Client: A lone phenylalanine sits in a loop at one end of this site. What protein is it part of?

Consultant: A Fur family transcriptional regulator from Clostridium, possibly just one domain of it.

Client: The target sequence is: MNSTNFLKDKKLKVTKGREIILDIIFESSESLSAEEIFNKCKRKGQNINLSTVYRTIDIFLENNIIDKFILENGISTYKLHKRNHNHKLECDLCHKEIELECPIKQIEEIILKETGFKVTNHSLKISGICKKCEKETQK

The starting minibinder is: SKKRYEFEEWFDGLKVSVTIDIDKDDKARLRLIIEIPPGFPFPDKDKEDISAIIAAAILYIILKRLKKS

Predicted structure:
């Protein structure tokens, strides 16, 4: 994903700070804290201060570009927002993957019907170990 | 959040945890966690079968818990 084109598609002003922070978020498979984003900016040779990182995070949150996750220790982390995507079920040991169609739209419709509230964000976490790997670890 | 629904149910051995957070703007955030037990046929099963089992578990639990309220 090209950060410049992504920002233009969202009708956001293209600045160097926004592009670099977005590149870091695109490259990461894990959620990142503001400090982690700041440190990765420095490793890319960019002298962006921490207040700029926080302002950019706020803009990206407001525009549904990223999601916020709070860890057990209270630290806020951020990850690229994904919509209308398939989910992957991965065995933690052998890394076999099964791609699942996202069932959340039907569930969102039921929640809207039964409660009157519209779901605007969702997350799905699936955990497990496949039968083959479980037998191997039990030996 | 203004209101939170939290519930867990078992479906066919799968543990499904649901969190629904409703904010002050009446928007809902849905969080789902599915725990697959040891010996469950994953990922050696046909992906359509596994996808259907996961979808059925989520739908069952949502309908069971929300339609009763």
């Amino acid at each position: 994903m090209n950060s410049t084109n992504f920002l233009k598609d969202k009708k956001l002003k293209v600045t160097k700070g926004r592009e670099i922070i977005l590149d870091i978020i695109f490259e990461s498979s894990e959620s990142l804290s503001a400090e982690e984003i700041f440190n990765k900016c420095k490793r890319k040779g960019q002298n962006i201060n921490l207040s700029t990182v926080y302002r950019t995070i706020d803009i990206f949150l407001e525009n549904n570009i990223i999601d916020k996750f709070i860890l057990e220790n209270g630290i806020s982390t951020y990850k690229l927002h994904k919509r209308n995507h398939n989910h992957k079920l991965e065995c933690d040991l052998c890394h076999k993957e099964i791609e699942l169609e996202c069932p959340i739209k039907q569930i969102e419709e039921i929640i809207l019907k039964e409660t009157g509230f519209k779901v605007t964000n969702h997350s799905l976490k699936i955990s497990g170990i496949c039968k083959k790997c479980e037998k191997e670890t039990q030996k | 959040s203004k209101k939170r629904y939290e519930f867990e149910e078992w479906f066919d051995g799968l543990k499904v945890s649901v969190t629904i957070d409703i904010d002050k703007d009446d928007k809902a955030r849905l969080r789902l966690i599915i725990e697959i037990p040891p010996g469950f046929p994953f990922p050696d099963k046909d992906k359509e079968d596994i996808s259907a089992i996961i979808a059925a578990a989520i739908l069952y639990i949502i309908l069971k818990r929300l339609k009763k309220s």

How do they meet?

Consultant: The binder's third strand pairs with the target's strand from Asn121 to Ser127, while its helix covers the target's Leu100, Ile107 and Ile110. The phenylalanine, Phe117, touches the binder's Ile22 and Asp26. All structures and binding outcomes here are computed, and none has been measured.

Client: Does L32F+K67V reduce binding to the target?

Consultant: No, predicted binding holds. Phe32 meets the target's Ile104 and Leu124 just as leucine does, and Val67 rests against its Glu114, which lysine only grazes. The starting design remains the baseline, the best so far.

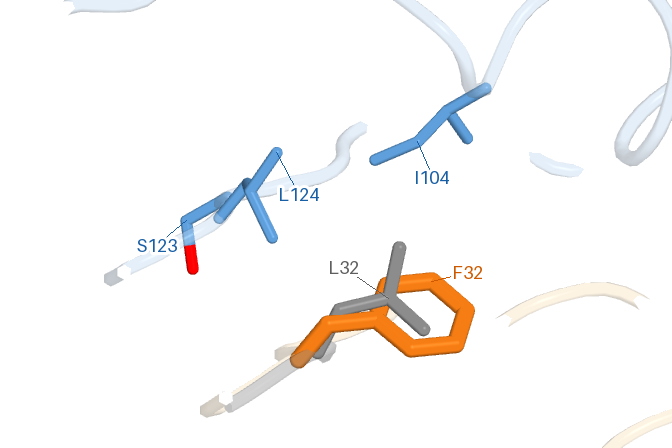
L32F beside the target's Ile104, Ser123 and Leu124, with the old side chain gray, the new one orange and target residues blue. Each close-up shows one of several predicted models, with close polar atoms joined by dashes; the text goes by what most predictions agree on, which may be fewer bonds.

Client: Would L32I+I36M leave it binding any differently?

Consultant: Yes, more strongly in the prediction, so this becomes the baseline. Ile32 keeps the strand pairing but loses the target's Ile104. Just past the strand, Met36 retains the target's Leu89 and Ile126 and adds side-chain contact with Ser127. Backbone hydrogen bonds also appear from the binder's Asp26 and Gly39 to Lys118 and Ile129. Longer pairing may help, though neither replacement can be credited alone.

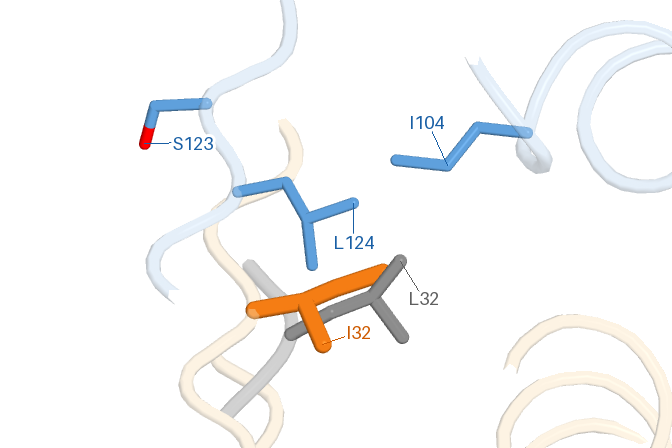
L32I with the target's Ile104, Ser123 and Leu124.

Client: True or false: A28E+I34L would favor binding.

Consultant: False; it is predicted to disfavor binding heavily. Ala28 hydrogen-bonds to the backbone of the target's Lys118 and Thr120 and touches Val119, whereas Glu28 meets only Phe117. Leu34 loses the target's Leu124, Ile126 and Ser127. The strand loosens at both ends, perhaps partly because a charge suits the greasy surroundings of position 28 poorly.

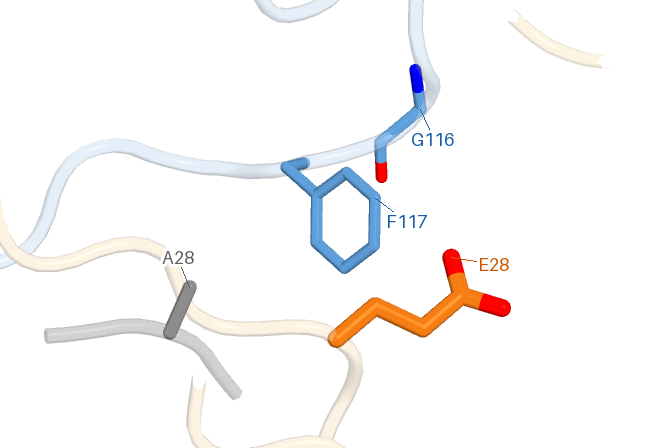
A28E near the target's Gly116 and Phe117, with the old binder laid onto the new pose.

Client: Is binding preserved in the M36A+I62M variant?

Consultant: No, predicted binding is reduced. Ala36 keeps its backbone bond but is too short to reach the target's Leu89 and Ile126, and the binder's Gly39 loses its bond to Glu134. In the helix, Met62 touches the target's Ile111 as before, making position 36 the likelier cause.

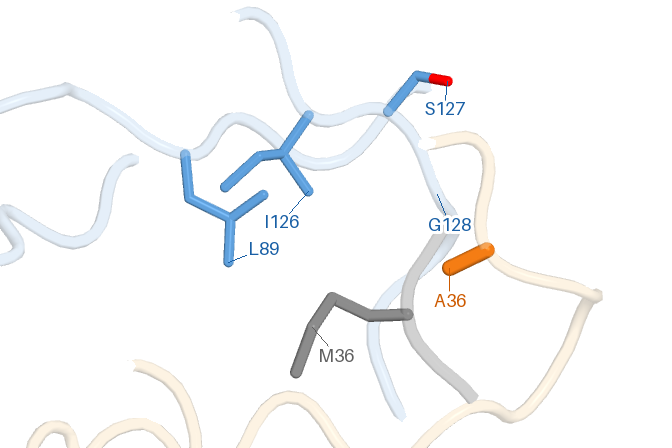
M36A with the target's Leu89, Ile126, Ser127 and Gly128.

Client: Does L30F reduce binding?

Consultant: No, it is expected to hold. In mid-strand, the ring lies against the target's Val119 and His122 as leucine does, with the backbone pairing intact. The extra bulk fits without evident benefit, so leucine stays.

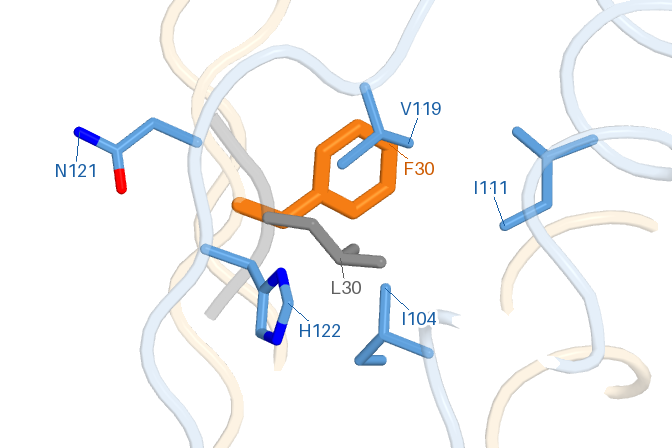
L30F among the target's Ile104, Ile111, Val119, Asn121 and His122.

Client: Would A28S+L59Q+K67Y bind any differently from the baseline?

Consultant: Yes, far more weakly, as modelled. Ser28 forms hydrogen bonds but trades the target's Val119 for Phe117, and the binder's Asp26 and Lys27 lose their contacts. Gln59 keeps the target's Ile107 but loses Ile110, while Tyr67 still touches Glu114. Polar groups on hydrophobic surfaces are plausible culprits, though the blame can't be divided.

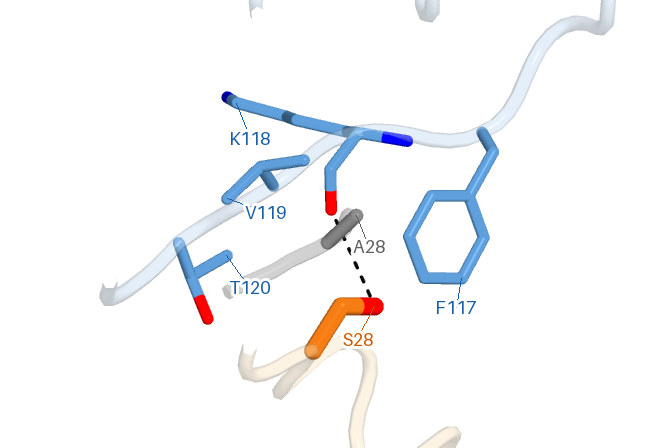
A28S with the target's Phe117, Lys118, Val119 and Thr120.

Client: True or false: S51R would favor binding.

Consultant: True, by prediction, and it joins the baseline. From the binder's helix, serine scarcely reaches the target. Arginine lies along the target's Glu101 and Pro103, hydrogen-bonding to the backbone of Glu101 and Cys102 and to Gln106. Its length and hydrogen-bond donors probably explain the gain.

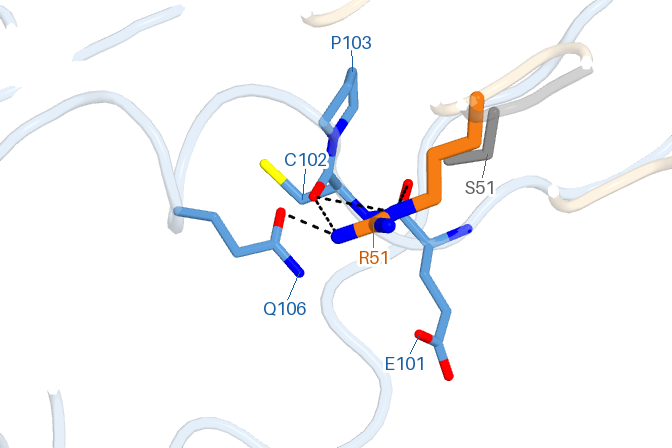
S51R with the target's Glu101, Cys102, Pro103 and Gln106.

Client: Is binding preserved with R29K?

Consultant: Yes, essentially, in the model. Either long, positive side chain leans from the strand onto the target's Asn121. Arginine stays.

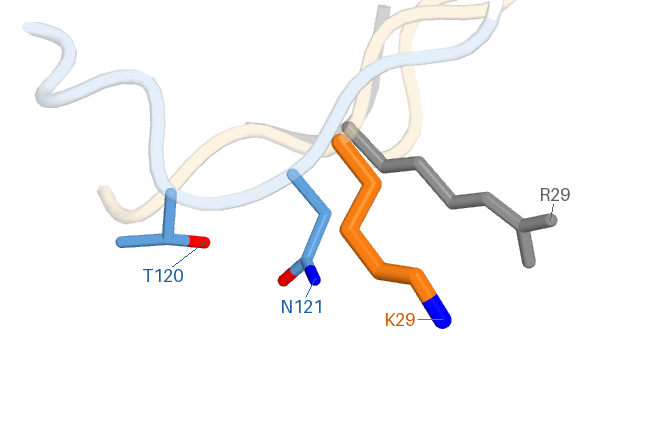
R29K beside the target's Thr120 and Asn121.

Client: Does K27Y+A28L reduce binding?

Consultant: No, computed binding holds, and the baseline is unchanged. Tyr27 adds the target's Lys118 to its Thr120 contact. Leu28 adds Phe117 while keeping Val119 and the backbone bonds. So position 28 has room, and the earlier glutamate and serine, if they were at fault, more likely suffered from polarity than size.

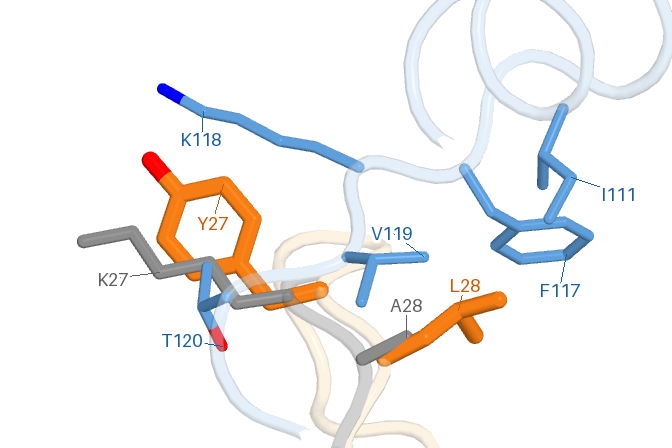
K27Y and A28L with the target's Ile111, Phe117, Lys118, Val119 and Thr120.

Client: Would M36K make any difference?

Consultant: Yes, it is predicted to bind more weakly. Lysine leaves the target's Ile126 for Gly128 and Ile129, and the binder's Phe42 loses touch with Cys91. A new hydrogen bond to Ile129 doesn't compensate. Together with the alanine variant, this suggests position 36 needs hydrophobic reach.

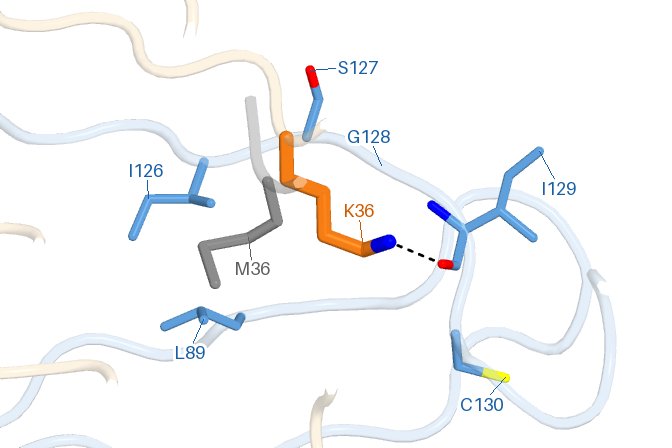
M36K with the target's Leu89 and Ile126 through Cys130.

Client: True or false: F40L would favor binding.

Consultant: False; predicted binding is unaffected, and phenylalanine stays. In the binder's loop, Phe40 touches the target's Leu89, Gly128, Ile129 and Cys130, while leucine keeps only a backbone bond to Lys131. The contacts don't explain why that costs so little.

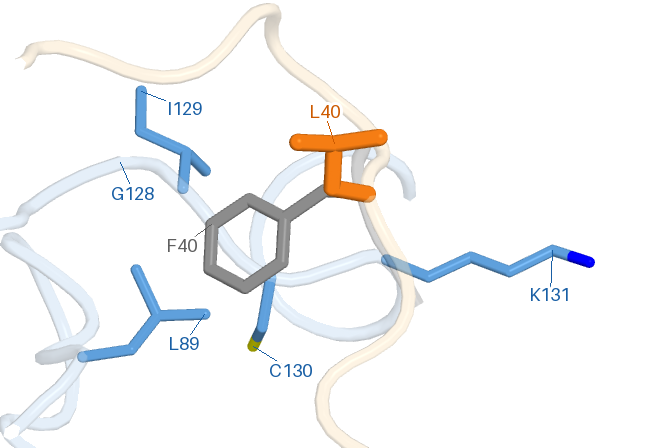
F40L with the target's Leu89, Gly128, Ile129, Cys130 and Lys131.

Client: Is binding preserved in the I34V+E35R+P43E variant?

Consultant: Preserved and improved, the prediction says, giving a new baseline. Val34 gives up the target's Leu124 but keeps Ile126 and the strand pairing. Where Glu35 hardly makes contact, arginine forms a salt bridge with the target's Asp92 and a hydrogen bond with Ser127. In the loop, Glu43 replaces a proline that only brushes Ile98 and pairs with the target's Lys96, which also gains a bond from the binder's Phe42 backbone. Complementary charges may help, but the replacements come together.

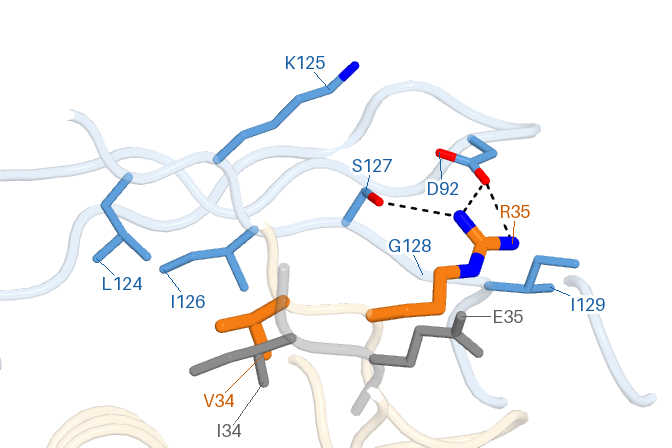
I34V and E35R with the target's Asp92 and Leu124 through Ile129.

Client: Does D26R reduce binding?

Consultant: No, modelled binding holds. At the start of the strand, arginine keeps the backbone bond to the target's Lys118 and adds contact with Phe117. Charge seems unimportant here, and aspartate stays.

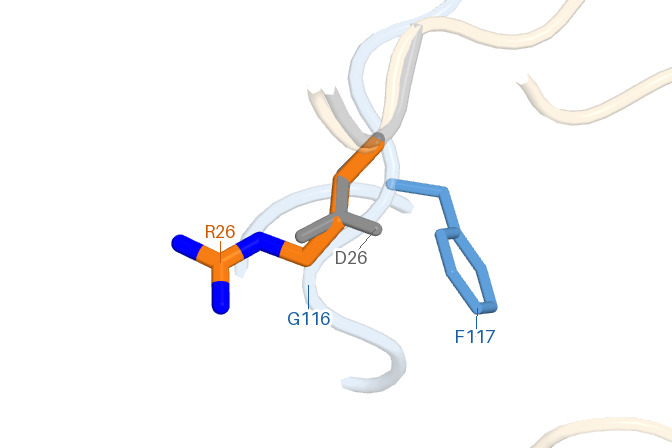
D26R near the target's Gly116 and Phe117.

Client: Would K27R+P38L bind any differently?

Consultant: Essentially no differently, as computed, so neither is kept. Arg27 touches the target's Thr120 as lysine does. Leu38 adds the target's Ile129 to its Glu134 contact, while the binder's loop swaps a hydrogen bond to Glu134 for one to Lys131.

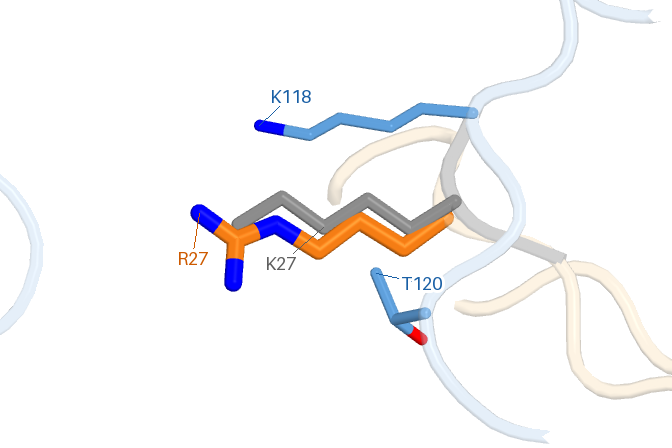
K27R beside the target's Lys118 and Thr120.

Client: True or false: R35M would favor binding.

Consultant: False; no real change is predicted, and arginine stays. Methionine gives up the salt bridge to the target's Asp92 and only skims Ser127, so that bridge looks dispensable. The earlier gain may instead come from Val34, Glu43 or removing Glu35 from near Asp92.

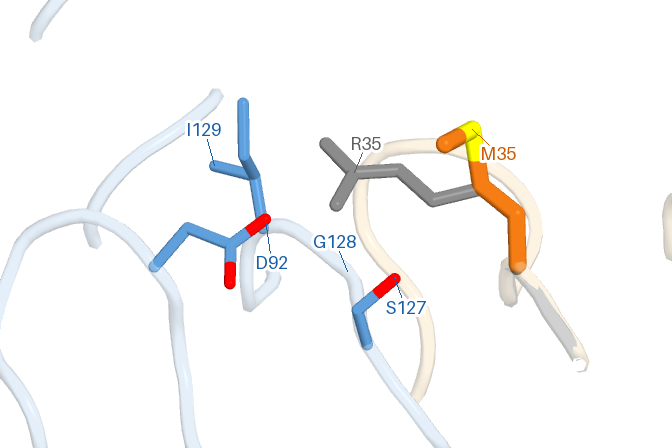
R35M with the target's Asp92, Ser127, Gly128 and Ile129.

Client: Is binding preserved with K27N?

Consultant: Yes, it is expected to be essentially preserved, with lysine retained. Asparagine still meets the target's Thr120, as do all the side chains tried here, so neither length nor charge appears to matter.

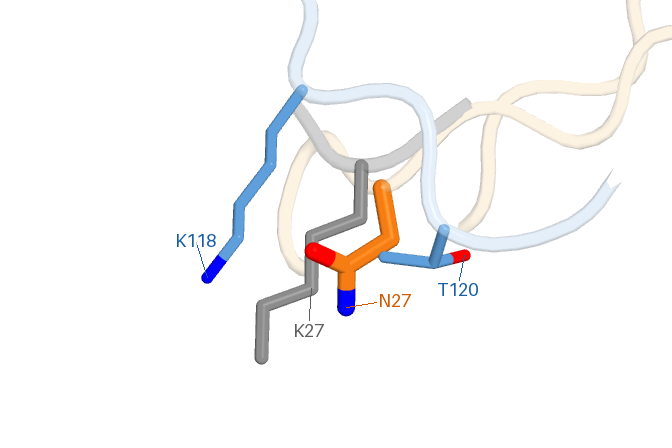
K27N beside the target's Lys118 and Thr120.

Client: Does R31I reduce binding?

Consultant: No, it holds in the prediction. Both side chains merely graze the target's Ser123 from the strand, leaving little to gain or lose. Arginine stays.

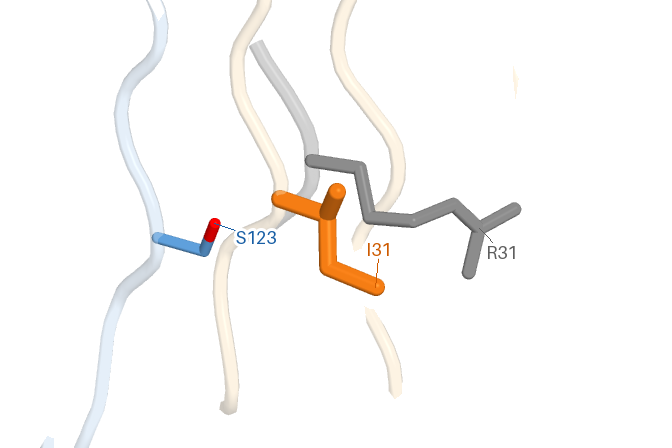
R31I near the target's Ser123.

Client: Which design comes out best?

Consultant: The one carrying L32I+I34V+E35R+I36M+P43E+S51R, with a confidently modelled interface and far better predicted binding than the start. Its sequence is: SKKRYEFEEWFDGLKVSVTIDIDKDDKARLRIIVRMPPGFPFEDKDKEDIRAIIAAAILYIILKRLKKS

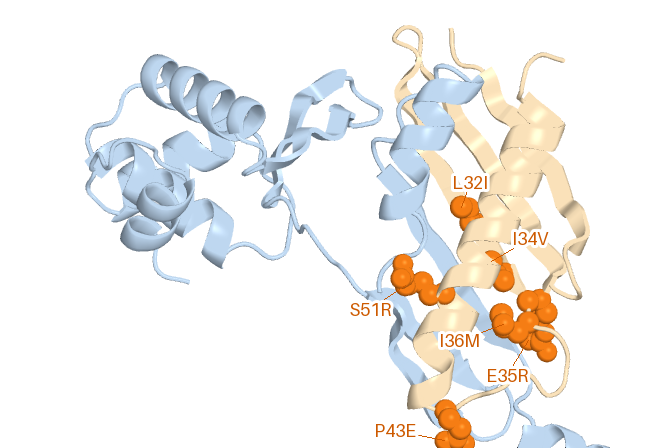
The final complex, with the target pale blue, the binder pale orange and side chains that differ from the start as orange spheres.

Client: So what does this target want from a binder?

Consultant: The predictions favor unbroken backbone pairing along the target from Lys118 to Ile129, backed by hydrophobic side chains: alanine or leucine at binder position 28, leucine or phenylalanine at 30, and, in the best design, isoleucine at 32 and valine at 34. They favor methionine at 36, against the target's Ile126. From the helix, they favor arginine at 51 reaching toward the target's Glu101 and Gln106, with Ile58, Leu59 and Ile62 covering its Ile107, Ile110 and Ile111. Glutamate at 43, facing the target's Lys96, may help, while binder positions 26, 27, 29 and 31 tolerate the changes tried.

They disfavor lysine at 36. Alanine there, polar residues at 28 or 59, and leucine at 34 are also best avoided, although those appear only in combinations and their individual costs remain uncertain.